Substitutions in a minibinder against a BrnT family toxin

Our target is a BrnT family toxin from Pseudomonadota.

Target sequence: MSDGIELEWNEDKRQATLADRGLDFADVALIDWDAALTLEDTRRPYPETRYITVAPIRDRLCVVAWCWRGDVLRVISLRKANAREERKYG

Starting minibinder sequence: QSVFDLLGGDMLRELKRKSRLFAAYVNQDAEGGEEDEDDRFDVDNLLRWFERNEELVRSFFRFFDRFFAPKIRRQQQ

In silico complex, binder last:
């Protein structure tokens, strides 16, 4: 498969995350899933199995919450694991 | 017999310590959010997965040392 995993998301959430965090849900396609750390989130009885993945995207370590919708990976949230901006803030 | 028994005391303490550092580091940029968008890492959930999955423990140690330890070291310097 030359393109890998198909993605989807809530577009309003994508735009909010892009505006608030400077991160685009579409960049989840850049993850090297074989090198990433993924675990199943069983803290709650979600209607579908939810996963959390930590992986570098564009040389920044990011945290992705996602689930399967059929064969499509639905991105729920995306954030940086830790940002240089926090060091500047202190 | 659980994976934690196979690790031994020193390694289990290290796994727990790294798990807390990992969660704290990852959650520092987590903003307060709605419950259905909660993306903070739960250390207890991590440890439950590790208890059942020795390969995940090995992957976590490799991941932590490769991608995470340099970032934590810079913060502590």
């Amino acid at each position: 498969m030359s393109d890998g995993i198909e993605l989807e998301w809530n577009e309003d959430k994508r735009q909010a995350t892009l505006a608030d965090r400077g991160l685009d849900f579409a960049d989840v396609a850049l993850i090297d899933w074989d090198a990433a750390l993924t675990l199943e989130d069983t803290r709650r009885p979600y209607p579908e199995t939810r996963y959390i993945t930590v992986a570098p995207i564009r040389d920044r370590l990011c945290v992705v919450a996602w689930c399967w919708r059929g064969d499509v990976l639905r991105v729920i949230s995306l954030r940086k694991a830790n940002a240089r901006e926090e060091r500047k803030y202190g | 017999q659980s994976v934690f028994d196979l690790l031994g005391g020193d390694m289990l303490r290290e796994l727990k310590r790294k798990s807390r550092l990992f969660a704290a580091y990852v959650n520092q940029d987590a903003e307060g959010g709605e419950e259905d968008e909660d993306d903070r890492f739960d250390v207890d959930n991590l440890l439950r997965w590790f208890e059942r999955n020795e390969e995940l423990v090995r992957s976590f140690f490799r991941f932590f040392d490769r991608f995470f330890a340099p970032k934590i070291r810079r913060q502590q310097q």

Every structure and outcome here comes from a model's prediction, and none has been measured in an experiment.

Design 1. We begin with F60R, in helix 5 of the binder, and it ranks far lower than its parent, the starting sequence. Binder Phe60 rests against Leu37, on a strand of the target, and with arginine in its place the model cannot position the binder with confidence. The likely reason is that a charged side chain is costly to bury against a leucine, which offers it no polar partner. We keep Phe60.

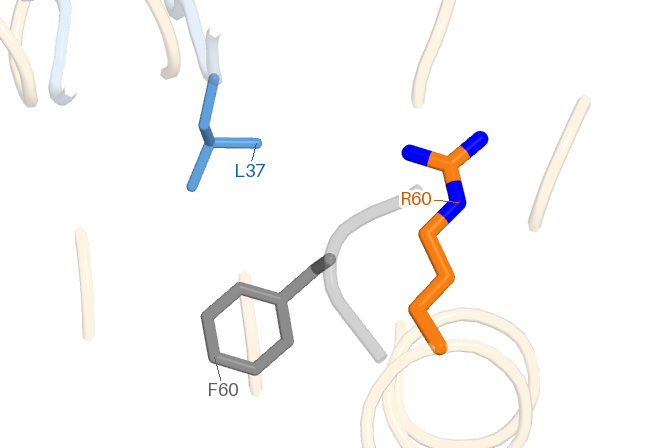
F60R laid onto the parent's pose near target Leu37, with the old side chain in gray, the new one in orange and the target in blue. Each close-up shows one of several predicted models, with close polar atoms joined by dashes; the text counts only contacts that most of the models share.

Design 2. Now take Y25T, L46V and F63M together, in helices 2, 4 and 5. This design underperforms the parent in silico by a wide margin. In the parent, binder Tyr25 lies against target Ala81 and Asn82 and hydrogen bonds to the latter, binder Leu46 meets target Leu39, and binder Phe63 covers target Leu37 and Val54. The variant has no reliable pose. Removing two rings and shortening a leucine may strip away too much packing, but we cannot blame any one substitution, and none is kept.

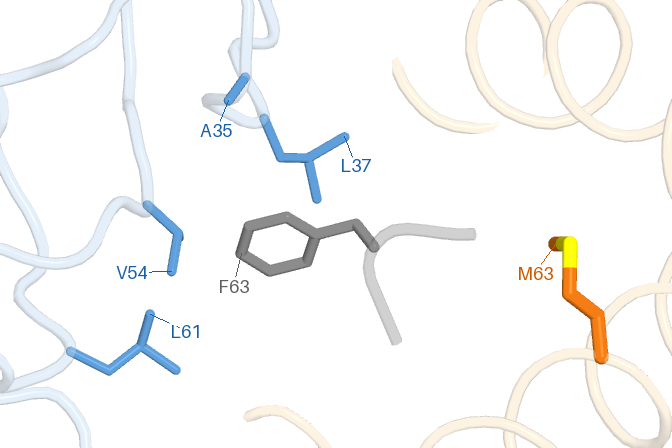
F63M laid onto the parent's pose, with target Ala35, Leu37, Val54 and Leu61.

Design 3. Q28R, in helix 2, is expected to reduce affinity sharply. Binder Gln28 only grazes target Asn82, yet the arginine variant yields no trustworthy complex. So light a contact does not explain a loss this large. The parent stays as it is.

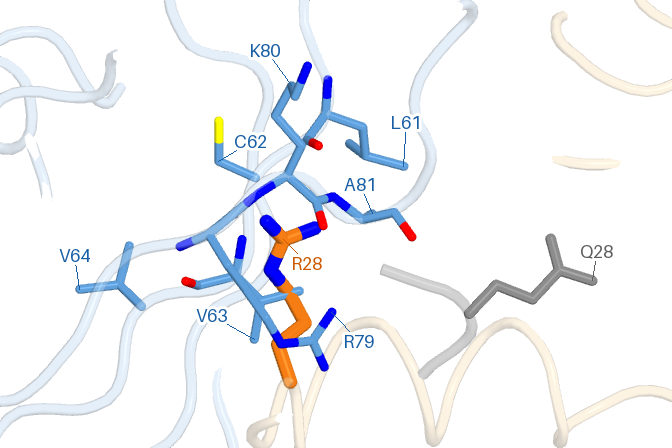
Q28R superimposed on the parent's pose, near target Leu61 to Val64 and Arg79 to Ala81.

Design 4. With F41M, in the loop after helix 3, the design ranks about level with the parent. Binder Phe41 spans target Leu39, Ile52 and Val54, a hydrophobic patch on the strands, whereas methionine holds on to Leu39 alone. Since the narrower contact costs so little, the aromatic ring seems dispensable. Still, there is no gain, and we leave the methionine behind.

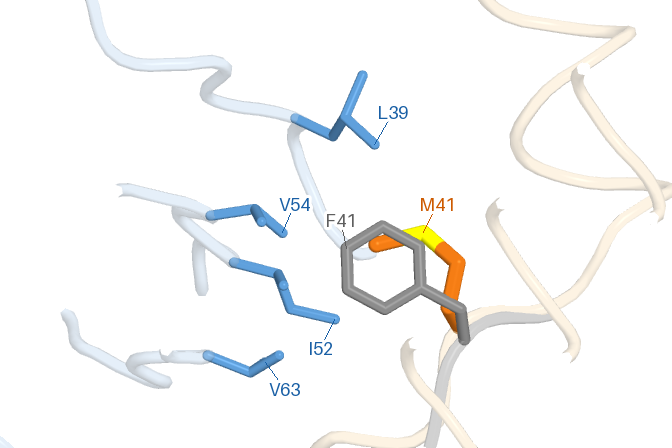
F41M beside target Leu39, Ile52, Val54 and Val63.

Design 5. D29H, in helix 2, is expected to leave affinity essentially unchanged. Binder Asp29 hardly reaches target Asn82, while histidine lies along target Lys80, Ala81, Asn82 and Ala83 and hydrogen bonds to their backbone. Elsewhere, binder Asp36 gains a salt bridge to target Arg21. Notice that these added contacts buy nothing in rank, perhaps because fitting the ring here costs as much as it returns. We do not carry it forward.

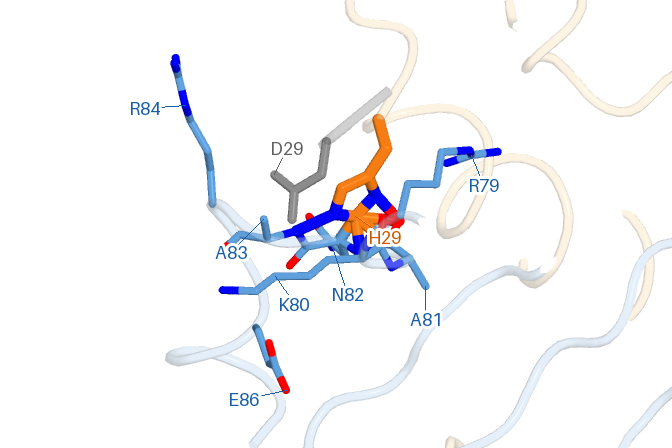
D29H alongside target Arg79 to Arg84 and Glu86.

Design 6. Here we combine F22P in helix 2, D38P in helix 3 and N45Y in helix 4, and the design ranks lower. In the parent, binder Phe22 sits on target Leu37 and Val54, binder Asp38 forms salt bridges with target Arg43 and Arg44, and binder Asn45 skims target Glu40, Thr42 and Arg43. The variant's placement is too uncertain to read contacts from. Proline lacks a backbone amide hydrogen and tends to break helices, which makes the prolines plausible suspects, although the three effects cannot be separated. All three substitutions are dropped.

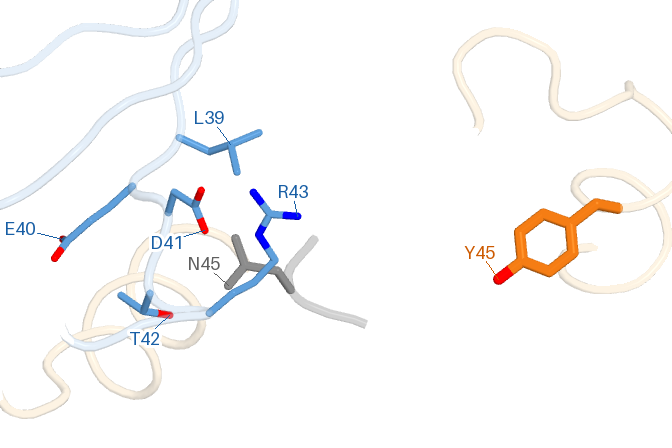
N45Y laid onto the parent's pose, with target Leu39 to Arg43.

Design 7. D39T, in helix 3, outperforms the parent in silico. Binder Asp39 has a hydrogen bond to target Ser77 and a salt bridge to target Arg79. Threonine gives those up, nestles against target Val63, Ala65 and Arg79, and hydrogen bonds to Arg79 through both backbone and side chain. Binder Gln28 also engages target Asn82, and binder Asp36 pairs with target Arg21. This partly nonpolar site probably suits a methyl and a hydroxyl better than a carboxylate. The design becomes our parent.

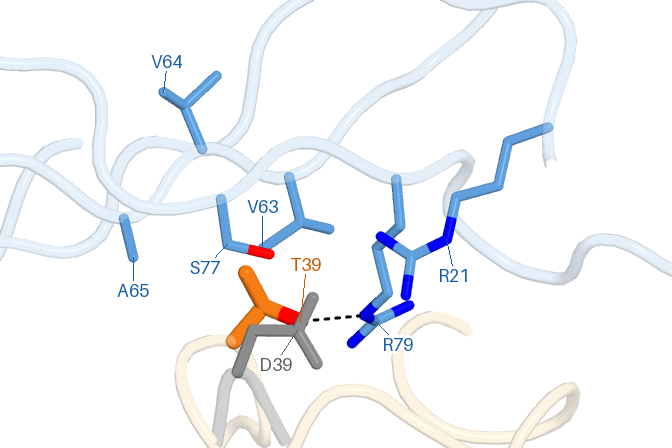
D39T among target Arg21, Val63, Val64, Ala65, Ser77 and Arg79.

Design 8. V26A, in helix 2, ranks about the same as that new parent. Binder Val26 hydrogen bonds to target Arg79 through its backbone, and alanine does likewise, while binder Phe41 adds a contact with target Val63. A bond made by the main chain can survive a trimmed side chain, which presumably accounts for the tie. Val26 stays.

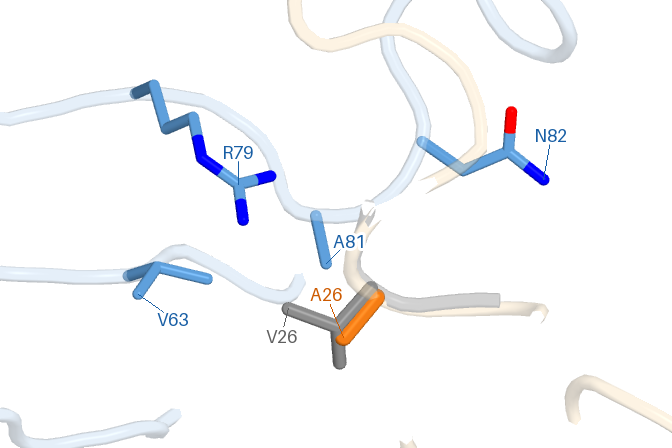
V26A with target Val63, Arg79, Ala81 and Asn82.

Design 9. Next is D42F, in the loop before helix 4, and predicted affinity hardly moves. Binder Asp42 has no consistent partner, whereas phenylalanine reaches target Leu37, Leu39, Ile52 and Val54. But the binder shifts. Its Phe22 leaves target Leu37, its Val26 loses the backbone bond to target Arg79, and its Asp38 comes close to the like charge of target Asp41. Those costs appear to cancel the gains, which include a salt bridge from binder Asp36 to target Arg79. We keep the parent.

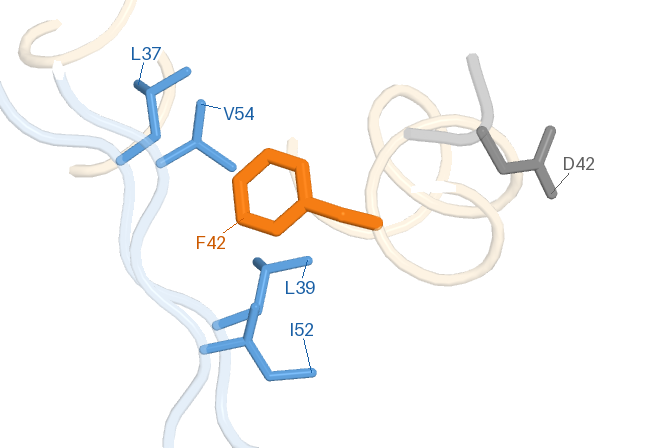
D42F with target Leu37, Leu39, Ile52 and Val54, the parent binder laid onto the new pose.

Design 10. D29G, at the end of helix 2, is expected to enhance affinity greatly. In this parent, binder Asp29 just brushes target Ala83. Glycine makes a direct backbone-to-backbone hydrogen bond with target Ala81. Binder Tyr25 also gains a backbone bond to target Asn82, and binder Lys71 a salt bridge to target Glu85. Recall that histidine here, on an earlier parent, brings no benefit, so removing the charge is probably not enough. Glycine's small size and conformational freedom may be what lets the two main chains meet comfortably. We adopt this design as the parent.

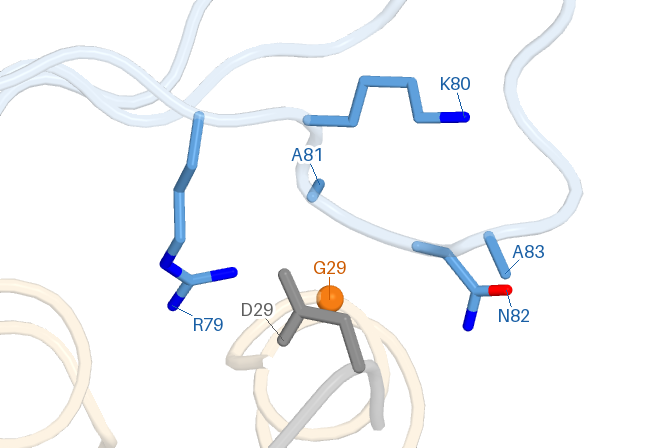
D29G next to target Arg79 to Ala83.

Design 11. Moving to helix 5, F68I ranks higher than the parent. Binder Phe68 presses on target Leu61, and isoleucine makes only glancing contact with it. Binder Phe63 also comes away from that leucine, while binder Gln28 settles against target Asn82. A smaller side chain might let the rest of the binder seat better, though the contacts alone do not account for the gain. Ile68 is carried forward.

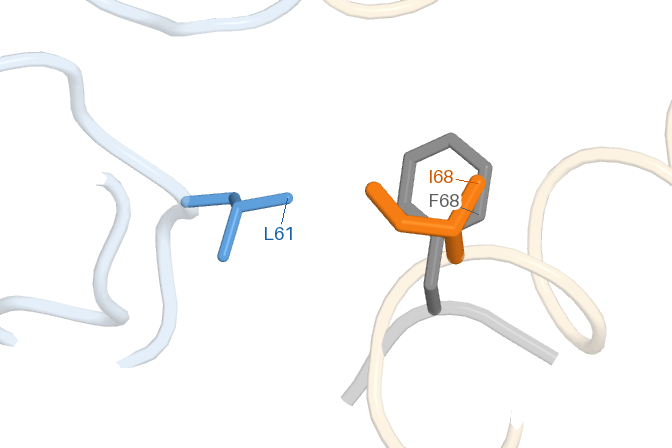
F68I beside target Leu61.

Design 12. D38E, in helix 3, performs on a par with the parent in silico. Binder Asp38 now has a backbone hydrogen bond to target Arg43 and a salt bridge to target Arg50. The longer glutamate keeps both and adds a bridge to target Arg44. Either acid seems adequate beside these arginines, possibly because an extra ion pair is worth little when water competes for it. We stay with Asp38.

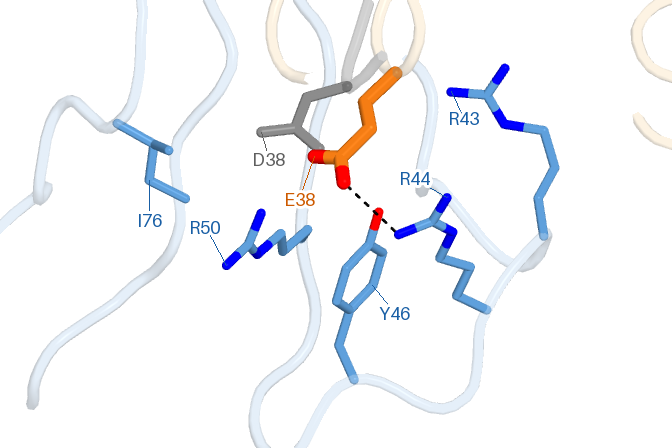
D38E with target Arg43, Arg44, Tyr46, Arg50 and Ile76.

Design 13. In helix 4 we have W49N, which is expected to enhance affinity. Binder Trp49 spreads over target Leu39, Glu40 and Asp41, hydrogen bonding to the Glu40 backbone and to target Thr42. Asparagine retains just the Leu39 contact and the bond to the Glu40 backbone. Meanwhile, binder Thr39 picks up packing against target Ala65 and Ser77, and binder Glu35 against target Lys13, although binder Tyr25 loses its backbone bond to target Asn82. One reading is that a compact amide satisfies this strand without the bulk of an indole. This is now the parent.

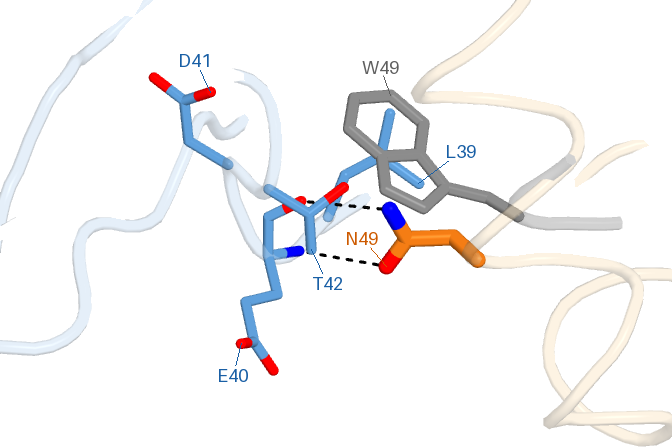
W49N along target Leu39, Glu40, Asp41 and Thr42.

Design 14. F67V, in helix 5, ranks neither clearly higher nor lower. Binder Phe67 leans on target Pro56, and valine contacts target Leu61 instead. A few interactions lapse elsewhere, among them the salt bridge from binder Glu35 to target Lys13. It looks like a roughly even trade of one hydrophobic contact for another, and the parent is unchanged.

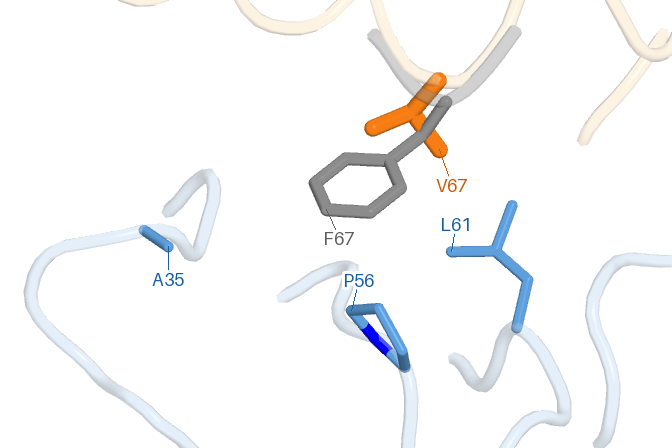
F67V near target Ala35, Pro56 and Leu61.

Design 15. Consider F41V in the loop after helix 3, together with F67L and K71A in helix 5. The combination outperforms the parent in silico. Binder Phe41 covers target Leu39, Ile52, Val54 and Val63, while valine only skims the first three. Binder Leu67 preserves the contact with target Pro56, and binder Ala71 gives up lysine's salt bridge to target Glu85. Elsewhere, binder Asn27 gains a hydrogen bond to target Arg79, and binder Thr39 reaches target Val64. Less bulk may allow a better fit around that arginine, but no single substitution can take the credit. All three go forward.

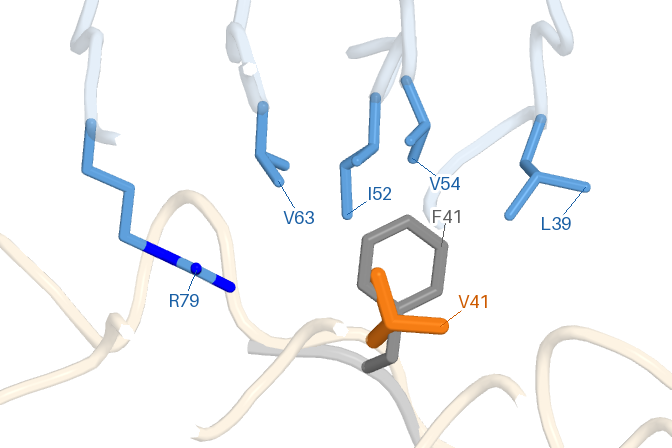
F41V with target Leu39, Ile52, Val54, Val63 and Arg79.

Design 16. With D36I in helix 3, and E31Q and R40F in the loops on either side, expected affinity stays about where it is. Isoleucine removes the salt bridge between binder Asp36 and target Arg21, though binder Glu35 comes to rest against that arginine. Binder Gln31 loses a faint contact with target Ala83, and binder Phe40, like the arginine it replaces, scarcely meets target Arg43, Ile52 and Arg79. These side chains may contribute little, or their effects may offset one another. None of the substitutions is kept.

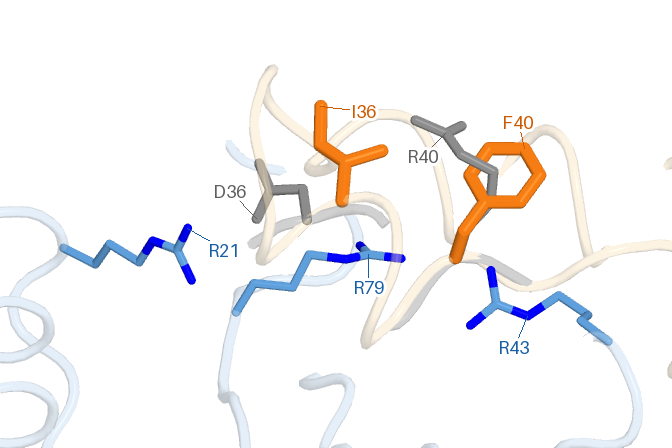
R40F and D36I with target Arg21, Arg43 and Arg79.

The best of the series, then, is design 15, which carries D29G, D39T, F41V, W49N, F67L, F68I and K71A. It ranks far higher than the starting binder, and its interface is predicted with confidence.

Final minibinder sequence: QSVFDLLGGDMLRELKRKSRLFAAYVNQGAEGGEEDEDTRVDVDNLLRNFERNEELVRSFFRFFDRLIAPAIRRQQQ

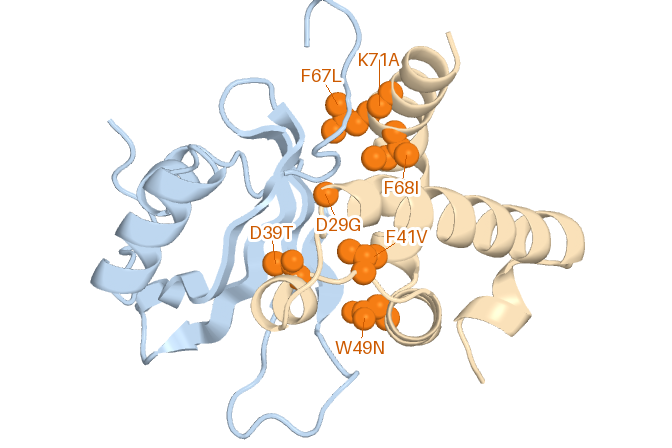
The whole final complex, with the target in pale blue, the binder in pale orange and the side chains that differ from the start as orange spheres.

So what does this target want from a binder? On its strands, the predictions favor hydrophobic cover: binder Phe22, Phe60 and Phe63 gather around target Leu37, with Phe22 and Phe63 also reaching target Val54, and binder Leu46 sits on target Leu39. Around target Arg79 to Asn82, they favor a close, hydrogen-bonded approach, with glycine at binder position 29 and threonine at 39, supported by binder Tyr25 through Gln28. Along target Glu40 to Thr42, the modelled partners are polar, notably binder Asn45 and Asn49, and either acid at binder position 38 serves to pair with target Arg50.

The predictions also favor moderate bulk. Asparagine is preferred to tryptophan at binder position 49, and isoleucine to phenylalanine at 68, while Val41, Leu67 and Ala71 are favored as a set. They argue against arginine at binder positions 28 and 60 and, less directly because the substitutions come in groups, against prolines in the interface helices or replacing Tyr25, Leu46 and Phe63 with smaller residues all at once. They give no reason to add contacts for their own sake, since binder His29, Glu38 and Phe42 each touch more of the target without ranking higher.